The problem posed by this site was one of mixed chemistry. The target offered a flexible, largely nonpolar tail at its start, a loop rich in proline and histidine, and a strand whose exposed backbone invited hydrogen bonds. A binder had to cover greasy patches and satisfy polar groups at once. The target was the transcription factor Pcc1 from *Ascodesmis nigricans*, and the binder was an antibody Fv with a heavy chain (HC) and a light chain (LC), each numbered straight through from its first residue. Structures and outcomes alike were computed, not measured, so experiments might disagree.

Target sequence: MSAFPHALTVNIPLPSPRLASILSESLAVDEELSPHVHRTFETDDSTLVVRYSATTARMLRVSTNGVFESIKTLLETFQELDVDVLEKDHDA

Starting binder sequence: VH: QVQLQQSGAELVKPGASVKLSCKASGYTFTDYAMYWVKQRPGQGLEWIGEIRPYSGKTNFNEKFKSKATLTVDKSSSTAYMQLSSLTSEDSAVYYCTRDSVMEYWGQGTLVTVSA VL: DIQMTQSPASLSVSVGETVTITCRASENIDNDLAWYQQKQGKSPQLLVYAASNLYDGVPSRFSGSGSGTQYSLKINSLQSEDFGSYYCQHYYNYPPTFGGGTKLEIK

Predicted starting complex, target first:
């Protein structure tokens, strides 16, 4: 019996492979560590793949919500710095 | 079969540094945290810190933060702990163990600090 | 840091007896507690996790119980191979800490 029986994979489609790679690296460095959660990141073209395992379902849910908040913050930061990582709008 | 194979015993002088290794096999090395634990003769167990091999991120017991440095080599599935500025208080058996619920343990490495 | 207070520190008992080792946390650890057995010269081995879940391959004479701040490991019908040292450990938050250990000696 594993002590980390709750597992989940989240696939997050993004506008470009470059953005997926940048988010993967930033999230890995900025992760808050917990004795209850393991989390890894991969990229598949423009998709960010997040793999979790956790000691409880609650901790899995908390960690998943946390990564979406982190992605939101990083995307807002990239937009504030006028970094050309978003497809849709481009300030001159 | 999961195995954690640690490097051999060390006899070192005060003030020196030593680097201990823990080679993992039988599982995906980057999926699990690697913990390090100290045991002095006739004493209990103390958690030194952890490293997450995927990211290289570490977390330390404050007591060991200036004493220990944790690294990994993903290509060889090996975790390392360097102990610096050694004193007699550092003479102990050091274990690597996988995860917060310490299911798998290395065999331990005896470090003896002697003038 | 959460302090783990383990008792007794040592115990001398006969084969066939029942033993209870206790572990008190300085604050609630929500059953995030493991028990380990260490025989002399060997690495610790996991017996119980999540306060009461018996690890695979551990004999059923071992059981863990407790909640909040009070936890126990019970060994029914002690066998000669059960002597050694026992440690509790919490993994509720950082840093994980261990109890001081219980040395179990066979009379």
């Amino acid at each position: 019996m594993s002590a980390f029986p709750h597992a989940l994979t989240v696939n997050i489609p993004l506008p470009s492979p470059r953005l997926a790679s940048i988010l993967s690296e930033s999230l890995a460095v900025d992760e808050e560590l917990s004795p209850h959660v393991h989390r890894t990141f991969e990229t598949d073209d423009s998709t960010l793949v997040v793999r979790y395992s956790a000691t409880t379902a609650r901790m899995l849910r908390v960690s998943t919500n946390g990564v979406f908040e982190s992605i939101k913050t990083l995307l807002e930061t990239f937009q504030e710095l006028d970094v050309d990582v978003l497809e849709k709008d481009h300030d001159a | 079969q999961v195995q954690l194979q640690q490097s051999g015993a060390e006899l070192v002088k005060p003030g020196a540094s030593v680097k201990l290794s823990c080679k993992a096999s039988g599982y995906t090395f980057t999926d699990y945290a690697m913990y390090w634990v100290k045991q002095r003769p006739g004493q209990g167990l103390e958690w030194i810190g952890e490293i997450r091999p995927y990211s290289g991120k570490t977390n330390f017991n404050e007591k060991f933060k200036s004493k220990a440095t944790l690294t990994v080599d993903k290509s060889s599935s090996t975790a390392y702990m360097q102990l610096s500025s050694l004193t007699s208080e550092d003479s102990a058996v050091y274990y690597c163990t996988r995860d917060s619920v310490m299911e798998y343990w290395g065999q331990g490495t005896l470090v003896t600090v002697s003038a | 840091d959460i302090q783990m207070t383990q008792s007794p520190a040592s115990l001398s008992v006969s084969v066939g007896e029942t033993v209870t080792i206790t572990c008190r946390a300085s604050e609630n650890i929500d059953n995030d507690l493991a028990w380990y057995q260490q025989k002399q010269g060997k690495s610790p081995q996991l017996l119980v996790y999540a306060a009461s879940n018996l690890y695979d391959g551990v004999p059923s004479r071992f059981s863990g119980s407790g909640s909040g701040t009070q936890y126990s490991l019970k060994i029914n019908s002690l066998q000669s191979e059960d002597f050694g040292s026992y440690y509790c450990q919490h993994y509720y938050n950082y840093p994980p800490t261990f109890g001081g250990g219980t040395k179990l000696e066979i009379k």

In the modelled starting complex, HC R52, Y54, S55 and K57 covered target residues from A28 to F41. HC D99, S100 and V101 met F4, H38, P35 and A3. On the light chain, D32, Y91, Y92 and Y94 gathered around L33 to H36, while Y49 and D56 touched A3 and M1 of the tail. This was the first parent sequence.

Three LC mutations, Y to F at position 49, D to E at position 56 and Y to N at position 91, were predicted to render the binder much less potent than the parent sequence. Y49 had packed on target A3, D56 on M1, and Y91 on H36, with a backbone hydrogen bond to H36 as well. The variant could not be placed reliably, so its contacts are unknown. Asparagine's lack of an aromatic ring to set against H36 may have contributed. The parent was kept.

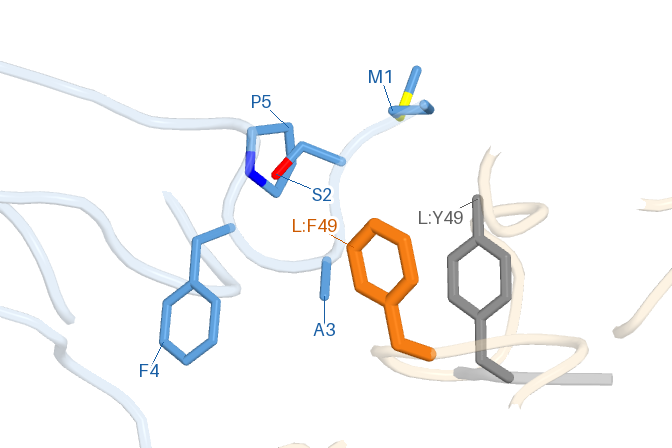
LC Y to F at position 49, with the old side chain gray, the new one orange and target residues M1, S2, A3, F4 and P5 blue. Each close-up shows one of several predicted models, with close polar atoms joined by dashes; a bond that most other predictions lack is treated as absent in the text.

Carrying D to Q at HC position 99 and Y to M at LC position 55, the binder was expected to be greatly impaired relative to the parent. D99 had packed on target F4 and H38 and hydrogen-bonded to H38; Y55 had made no steady contact. The new pose was uncertain, and the contacts alone do not explain so large a fall. The parent was unchanged.

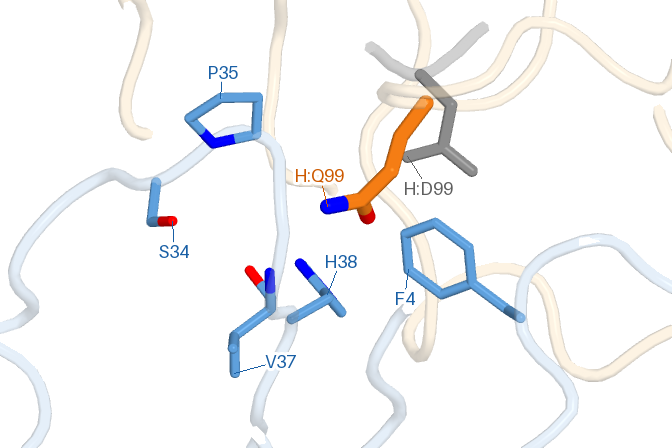
HC D to Q at position 99, near target residues F4, S34, P35, V37 and H38.

Next to the parent, the variant with D to R at HC position 31, D to G at HC position 99 and D to N at LC position 56 was predicted to bind much worse. D31 had brushed target H38 and T40, D99 had engaged F4 and H38, and D56 had packed on M1. No trustworthy placement emerged. Reversing the charge at position 31 may have set arginine against the target's own R51 nearby. The mutations were not carried forward.

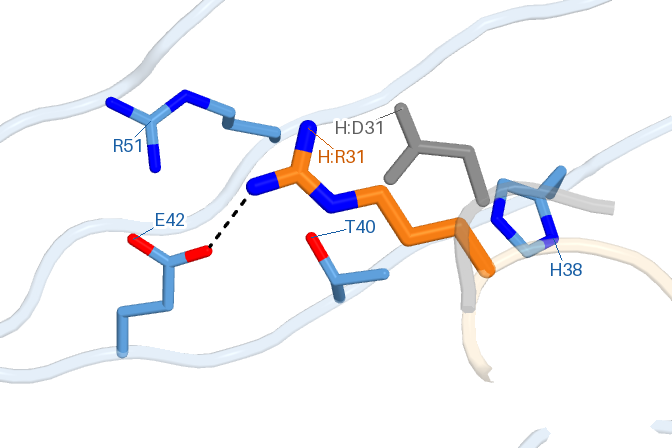
HC D to R at position 31, near target residues H38, T40, E42 and R51.

Y to H at position 92 and Y to S at position 94, both in the LC, were evaluated together. This binder was predicted to bind far more weakly than the parent. Y92 had made a backbone hydrogen bond to target H36. Y94 had packed on L33, S34 and P35, its side chain also hydrogen-bonding to the backbone of S34. The variant's own contacts could not be resolved, but serine is probably too small to replace tyrosine's packing. The parent stood.

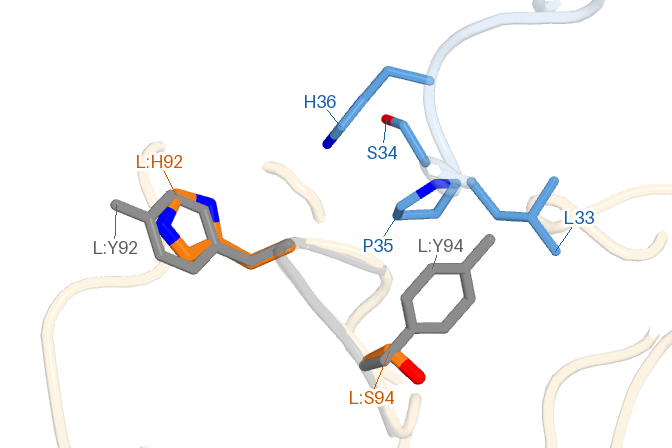
LC Y to S at position 94 and Y to H at position 92, laid onto the parent's pose, near target residues L33, S34, P35 and H36.

Applied to the same parent, D to Q at HC position 99 with P to L at LC position 96 was predicted to be beneficial for binding. Q99 kept its packing on target F4 but lost the contacts with H38, to which HC D31 now made a backbone hydrogen bond. L96, where proline had made no steady contact, packed on P35; a nonpolar side chain plausibly suits that surface. The gain belongs to the pair, though it shows that Q99 was not harmful in every setting. This variant became the parent.

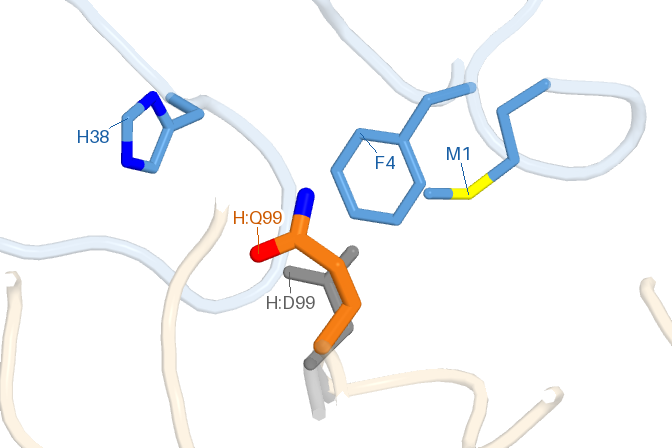
HC D to Q at position 99, near target residues M1, F4 and H38.

It seemed from the predictions that the variant with T to I at HC position 30, N to R at LC position 93 and Y to W at LC position 94 bound the target much less strongly than the new parent. T30 and N93 had made only passing contacts, with target H38 and T40 and with P35 respectively, whereas Y94 was a central contact to L33, S34 and P35. The model gave no dependable pose. Tryptophan's extra bulk may not have fitted where tyrosine did. The parent was retained.

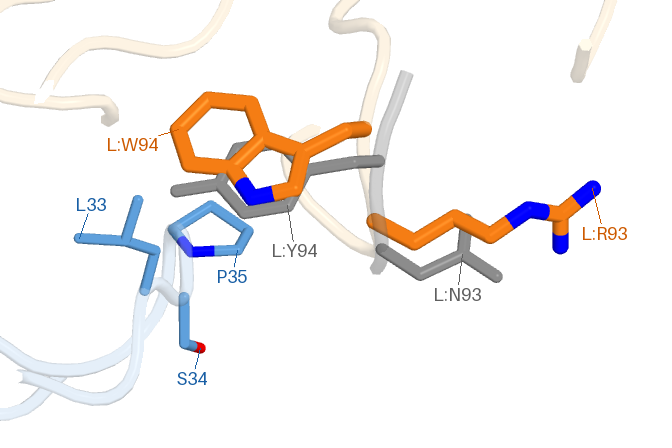
LC Y to W at position 94 and N to R at position 93, near target residues L33, S34 and P35.

Y to H at HC position 54, E to Y at HC position 103 and Y to N at LC position 49 were predicted to leave the binder about as potent as the parent. H54 preserved the packing on target T40 and F41 and the hydrogen bond to the backbone of F41, perhaps because histidine, like tyrosine, is both aromatic and polar. Position 103 made no steady contact before or after. N49 lost tyrosine's hydrogen bond to the backbone of S2 and kept only a slight touch on A3. The parent remained in place.

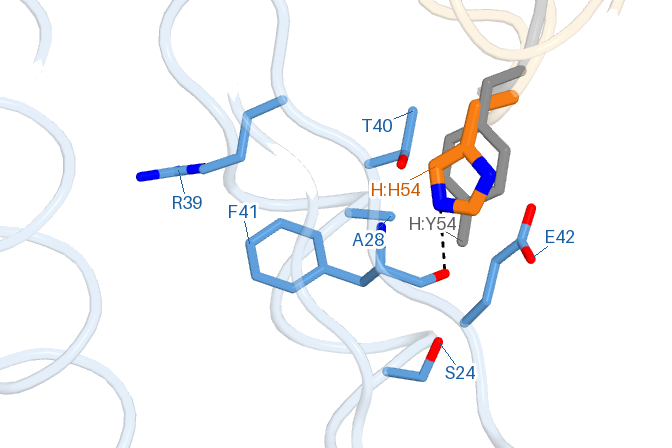
HC Y to H at position 54, near target residues S24, A28, R39, T40, F41 and E42.

Carrying Y to F at position 35 and Y to H at position 54, both in the HC, the binder was predicted to be improved relative to the parent. H54 still packed on target T40 and hydrogen-bonded to the backbone of F41, but no longer packed on F41 itself. Y35 had only grazed target P35, and F35 made no steady contact. The listed contacts therefore do not explain the gain, which cannot be assigned to either mutation. Both were carried forward in a new parent.

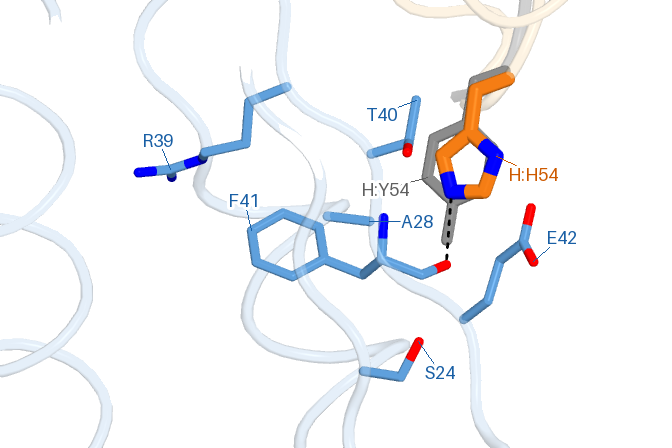
HC Y to H at position 54, in the company of Y to F at position 35, near target residues S24, A28, R39, T40, F41 and E42.

Next to this parent, the variant with R to N at position 52, P to L at position 53 and S to M at position 100, all in the HC, was predicted to bind much worse. R52 had packed on target L33 and hydrogen-bonded to the backbone of S34 and V37; S100 had packed on P35 and hydrogen-bonded to its backbone. P53 had no steady contact. The pose was unreliable, but asparagine is probably too short to cover what arginine had covered. The parent was kept.

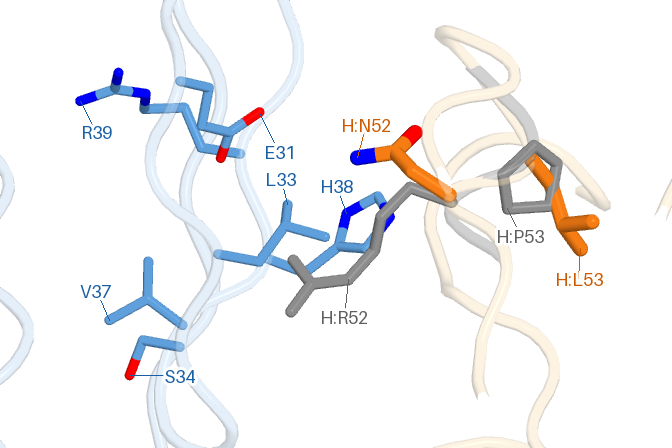
HC R to N at position 52 and P to L at position 53, laid onto the parent's pose, near target residues E31, L33, S34, V37, H38 and R39.

D to L at position 56 and Y to W at position 91, both in the LC, were evaluated. This binder was predicted to bind far more weakly than the parent. D56 had packed on target M1, and Y91 had packed on H36 and formed a backbone hydrogen bond to it. Where the new side chains settled was unclear. Tryptophan may have been too large for the space beside H36. Neither mutation was adopted.

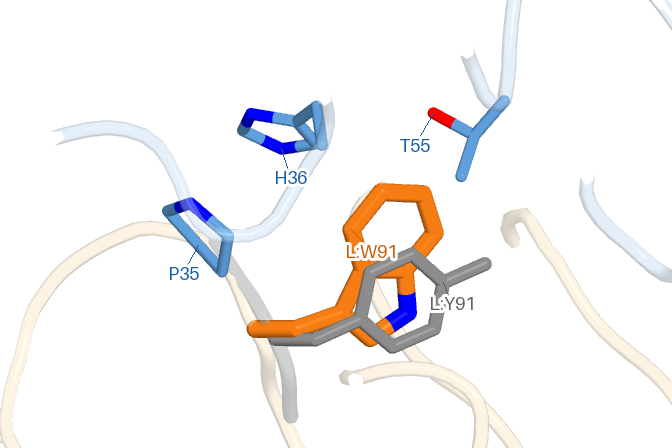
LC Y to W at position 91, near target residues P35, H36 and T55.

Applied to the parent, Y to L at HC position 104 with Y to M at LC position 55 was predicted to be neutral for binding. Position 104 touched nothing steadily in either version, and position 55 made the same faint contact with target M1; LC Y49 additionally packed on M1. Side chains with so little contact probably had little to lose. The parent was unchanged.

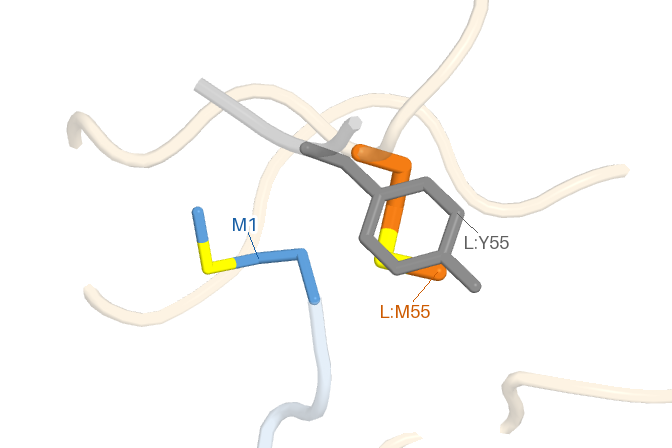
LC Y to M at position 55, near target residue M1.

It seemed from the modelling that the variant with Y to Q at position 32 and H to W at position 54, both in the HC, bound the target much less strongly than the parent. Y32 had only skimmed target H38, while H54 had packed on T40 and hydrogen-bonded to the backbone of F41. The variant's arrangement remained unresolved. Tryptophan is bulkier and less polar than histidine, which may have disfavored it here. The parent was retained.

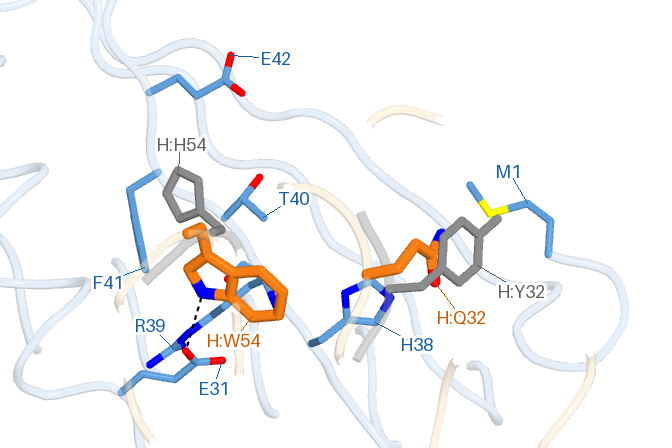
HC H to W at position 54 and Y to Q at position 32, near target residues M1, E31, H38, R39, T40, F41 and E42.

Q to T at HC position 99, S to P at HC position 100 and Y to S at LC position 94 were predicted to render the binder much less potent than the parent. Q99 had packed on target F4, S100 on P35 and Y94 on L33, S34 and P35. No pose could be trusted. Proline's side chain cannot form the hydrogen bond that S100 had made to the backbone of P35, one likely loss among several. The parent stood.

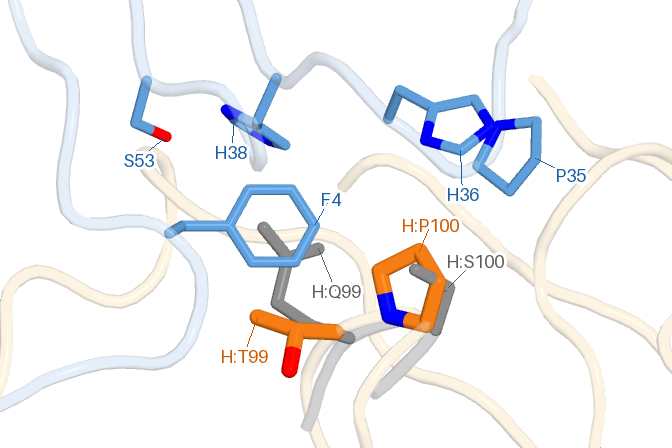
HC S to P at position 100 and Q to T at position 99, laid onto the parent's pose, near target residues F4, P35, H36, H38 and S53.

Carrying R to G at HC position 52 and Y to M at LC position 94, the binder was predicted to be severely impaired relative to the parent. Both original residues had packed on target L33 and hydrogen-bonded to the backbone of S34, and R52 had reached the backbone of V37 too. The variant's contacts could not be read with confidence. Glycine, having no side chain, presumably gave up everything R52's had supplied. The parent was kept.

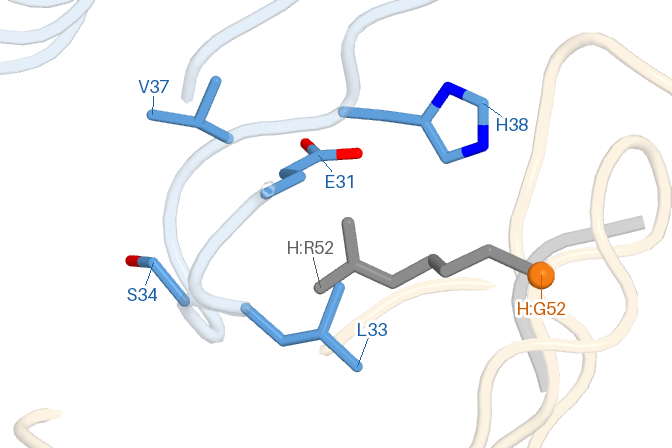
HC R to G at position 52, laid onto the parent's pose, near target residues E31, L33, S34, V37 and H38.

Next to the parent, the variant with S to N at HC position 100 and Y to R at LC position 49 was predicted to bind much worse. S100 had packed on target P35 and hydrogen-bonded to its backbone; Y49 had packed on A3. Again the placement was doubtful. Asparagine is polar like serine but larger, and may not have fitted. The pair alone could not show which mutation did the damage, and neither was carried forward.

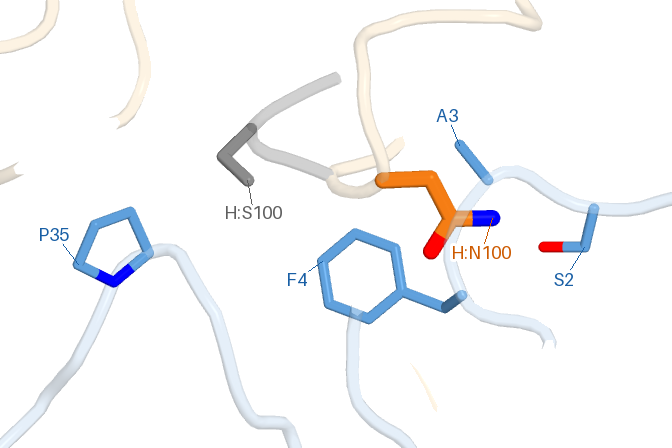
HC S to N at position 100, laid onto the parent's pose, near target residues S2, A3, F4 and P35.

Y to L at HC position 104, Y to R at LC position 49 and Y to M at LC position 55 were evaluated together. This binder was predicted to bind more strongly than the parent. R49 packed on target A3 and also P5, probably because arginine is longer than tyrosine. M55 lightly touched M1, S2 and A3, L104 still made no steady contact, and HC H54 now packed on E42. Since the mutations at 104 and 55 had been neutral as a pair, the added R49 appears to account for the gain in their company. All three were carried forward.

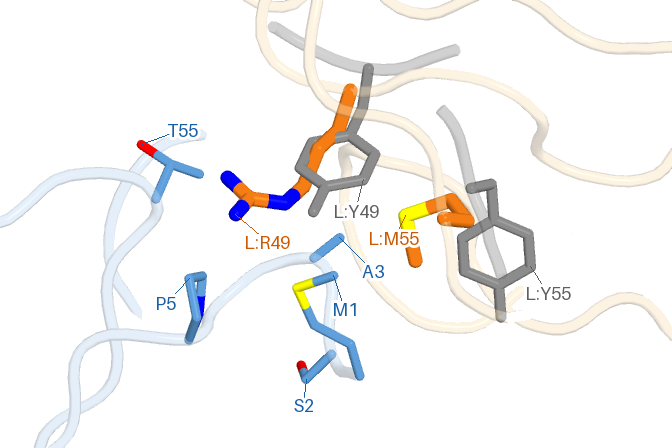
LC Y to R at position 49 and Y to M at position 55, near target residues M1, S2, A3, P5 and T55.

This last variant was the overall best, predicted to bind far better than the starting binder, with moderate confidence in its modelled interface.

Best binder sequence: VH: QVQLQQSGAELVKPGASVKLSCKASGYTFTDYAMFWVKQRPGQGLEWIGEIRPHSGKTNFNEKFKSKATLTVDKSSSTAYMQLSSLTSEDSAVYYCTRQSVMELWGQGTLVTVSA VL: DIQMTQSPASLSVSVGETVTITCRASENIDNDLAWYQQKQGKSPQLLVRAASNLMDGVPSRFSGSGSGTQYSLKINSLQSEDFGSYYCQHYYNYPLTFGGGTKLEIK

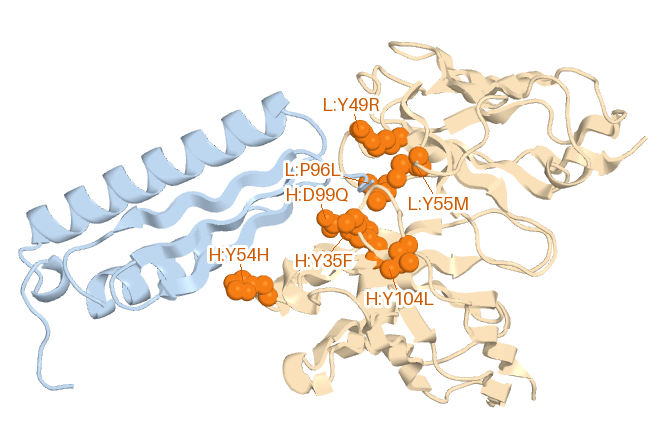
The whole complex, target pale blue and binder pale orange, with the side chains that differ from the start shown as orange spheres.

What the predictions favor at this target is a polar framework around small nonpolar patches. HC R52 should stay a long side chain able to pack on target L33 and hydrogen-bond to the backbone of S34 and V37; asparagine and glycine both appeared in much weaker variants. HC S100 is best left small and polar against P35, since methionine, proline and asparagine all fared badly, though always alongside other mutations. LC Y94 should remain tyrosine: serine, tryptophan and methionine each accompanied a large loss. LC Y91 and D56 also look worth keeping, with less certainty about their separate roles. HC K57, never varied, hydrogen-bonded to the backbone of A28, V29 and E31.

Other positions gave more room. HC position 54 accepted histidine, a modest aromatic and polar side chain, but tryptophan there coincided with a steep decline. At HC position 99, glutamine served well beside LC L96 yet appeared in a poor variant without it, so context matters. LC position 49 favored arginine near A3 and P5, given the right neighbors. HC D31 should keep its negative charge, which formed a salt bridge with target R51 in the best model. The main things to avoid are shortening the side chains that reach the target's backbone, adding bulk where the fit is close, and putting positive charge near R51.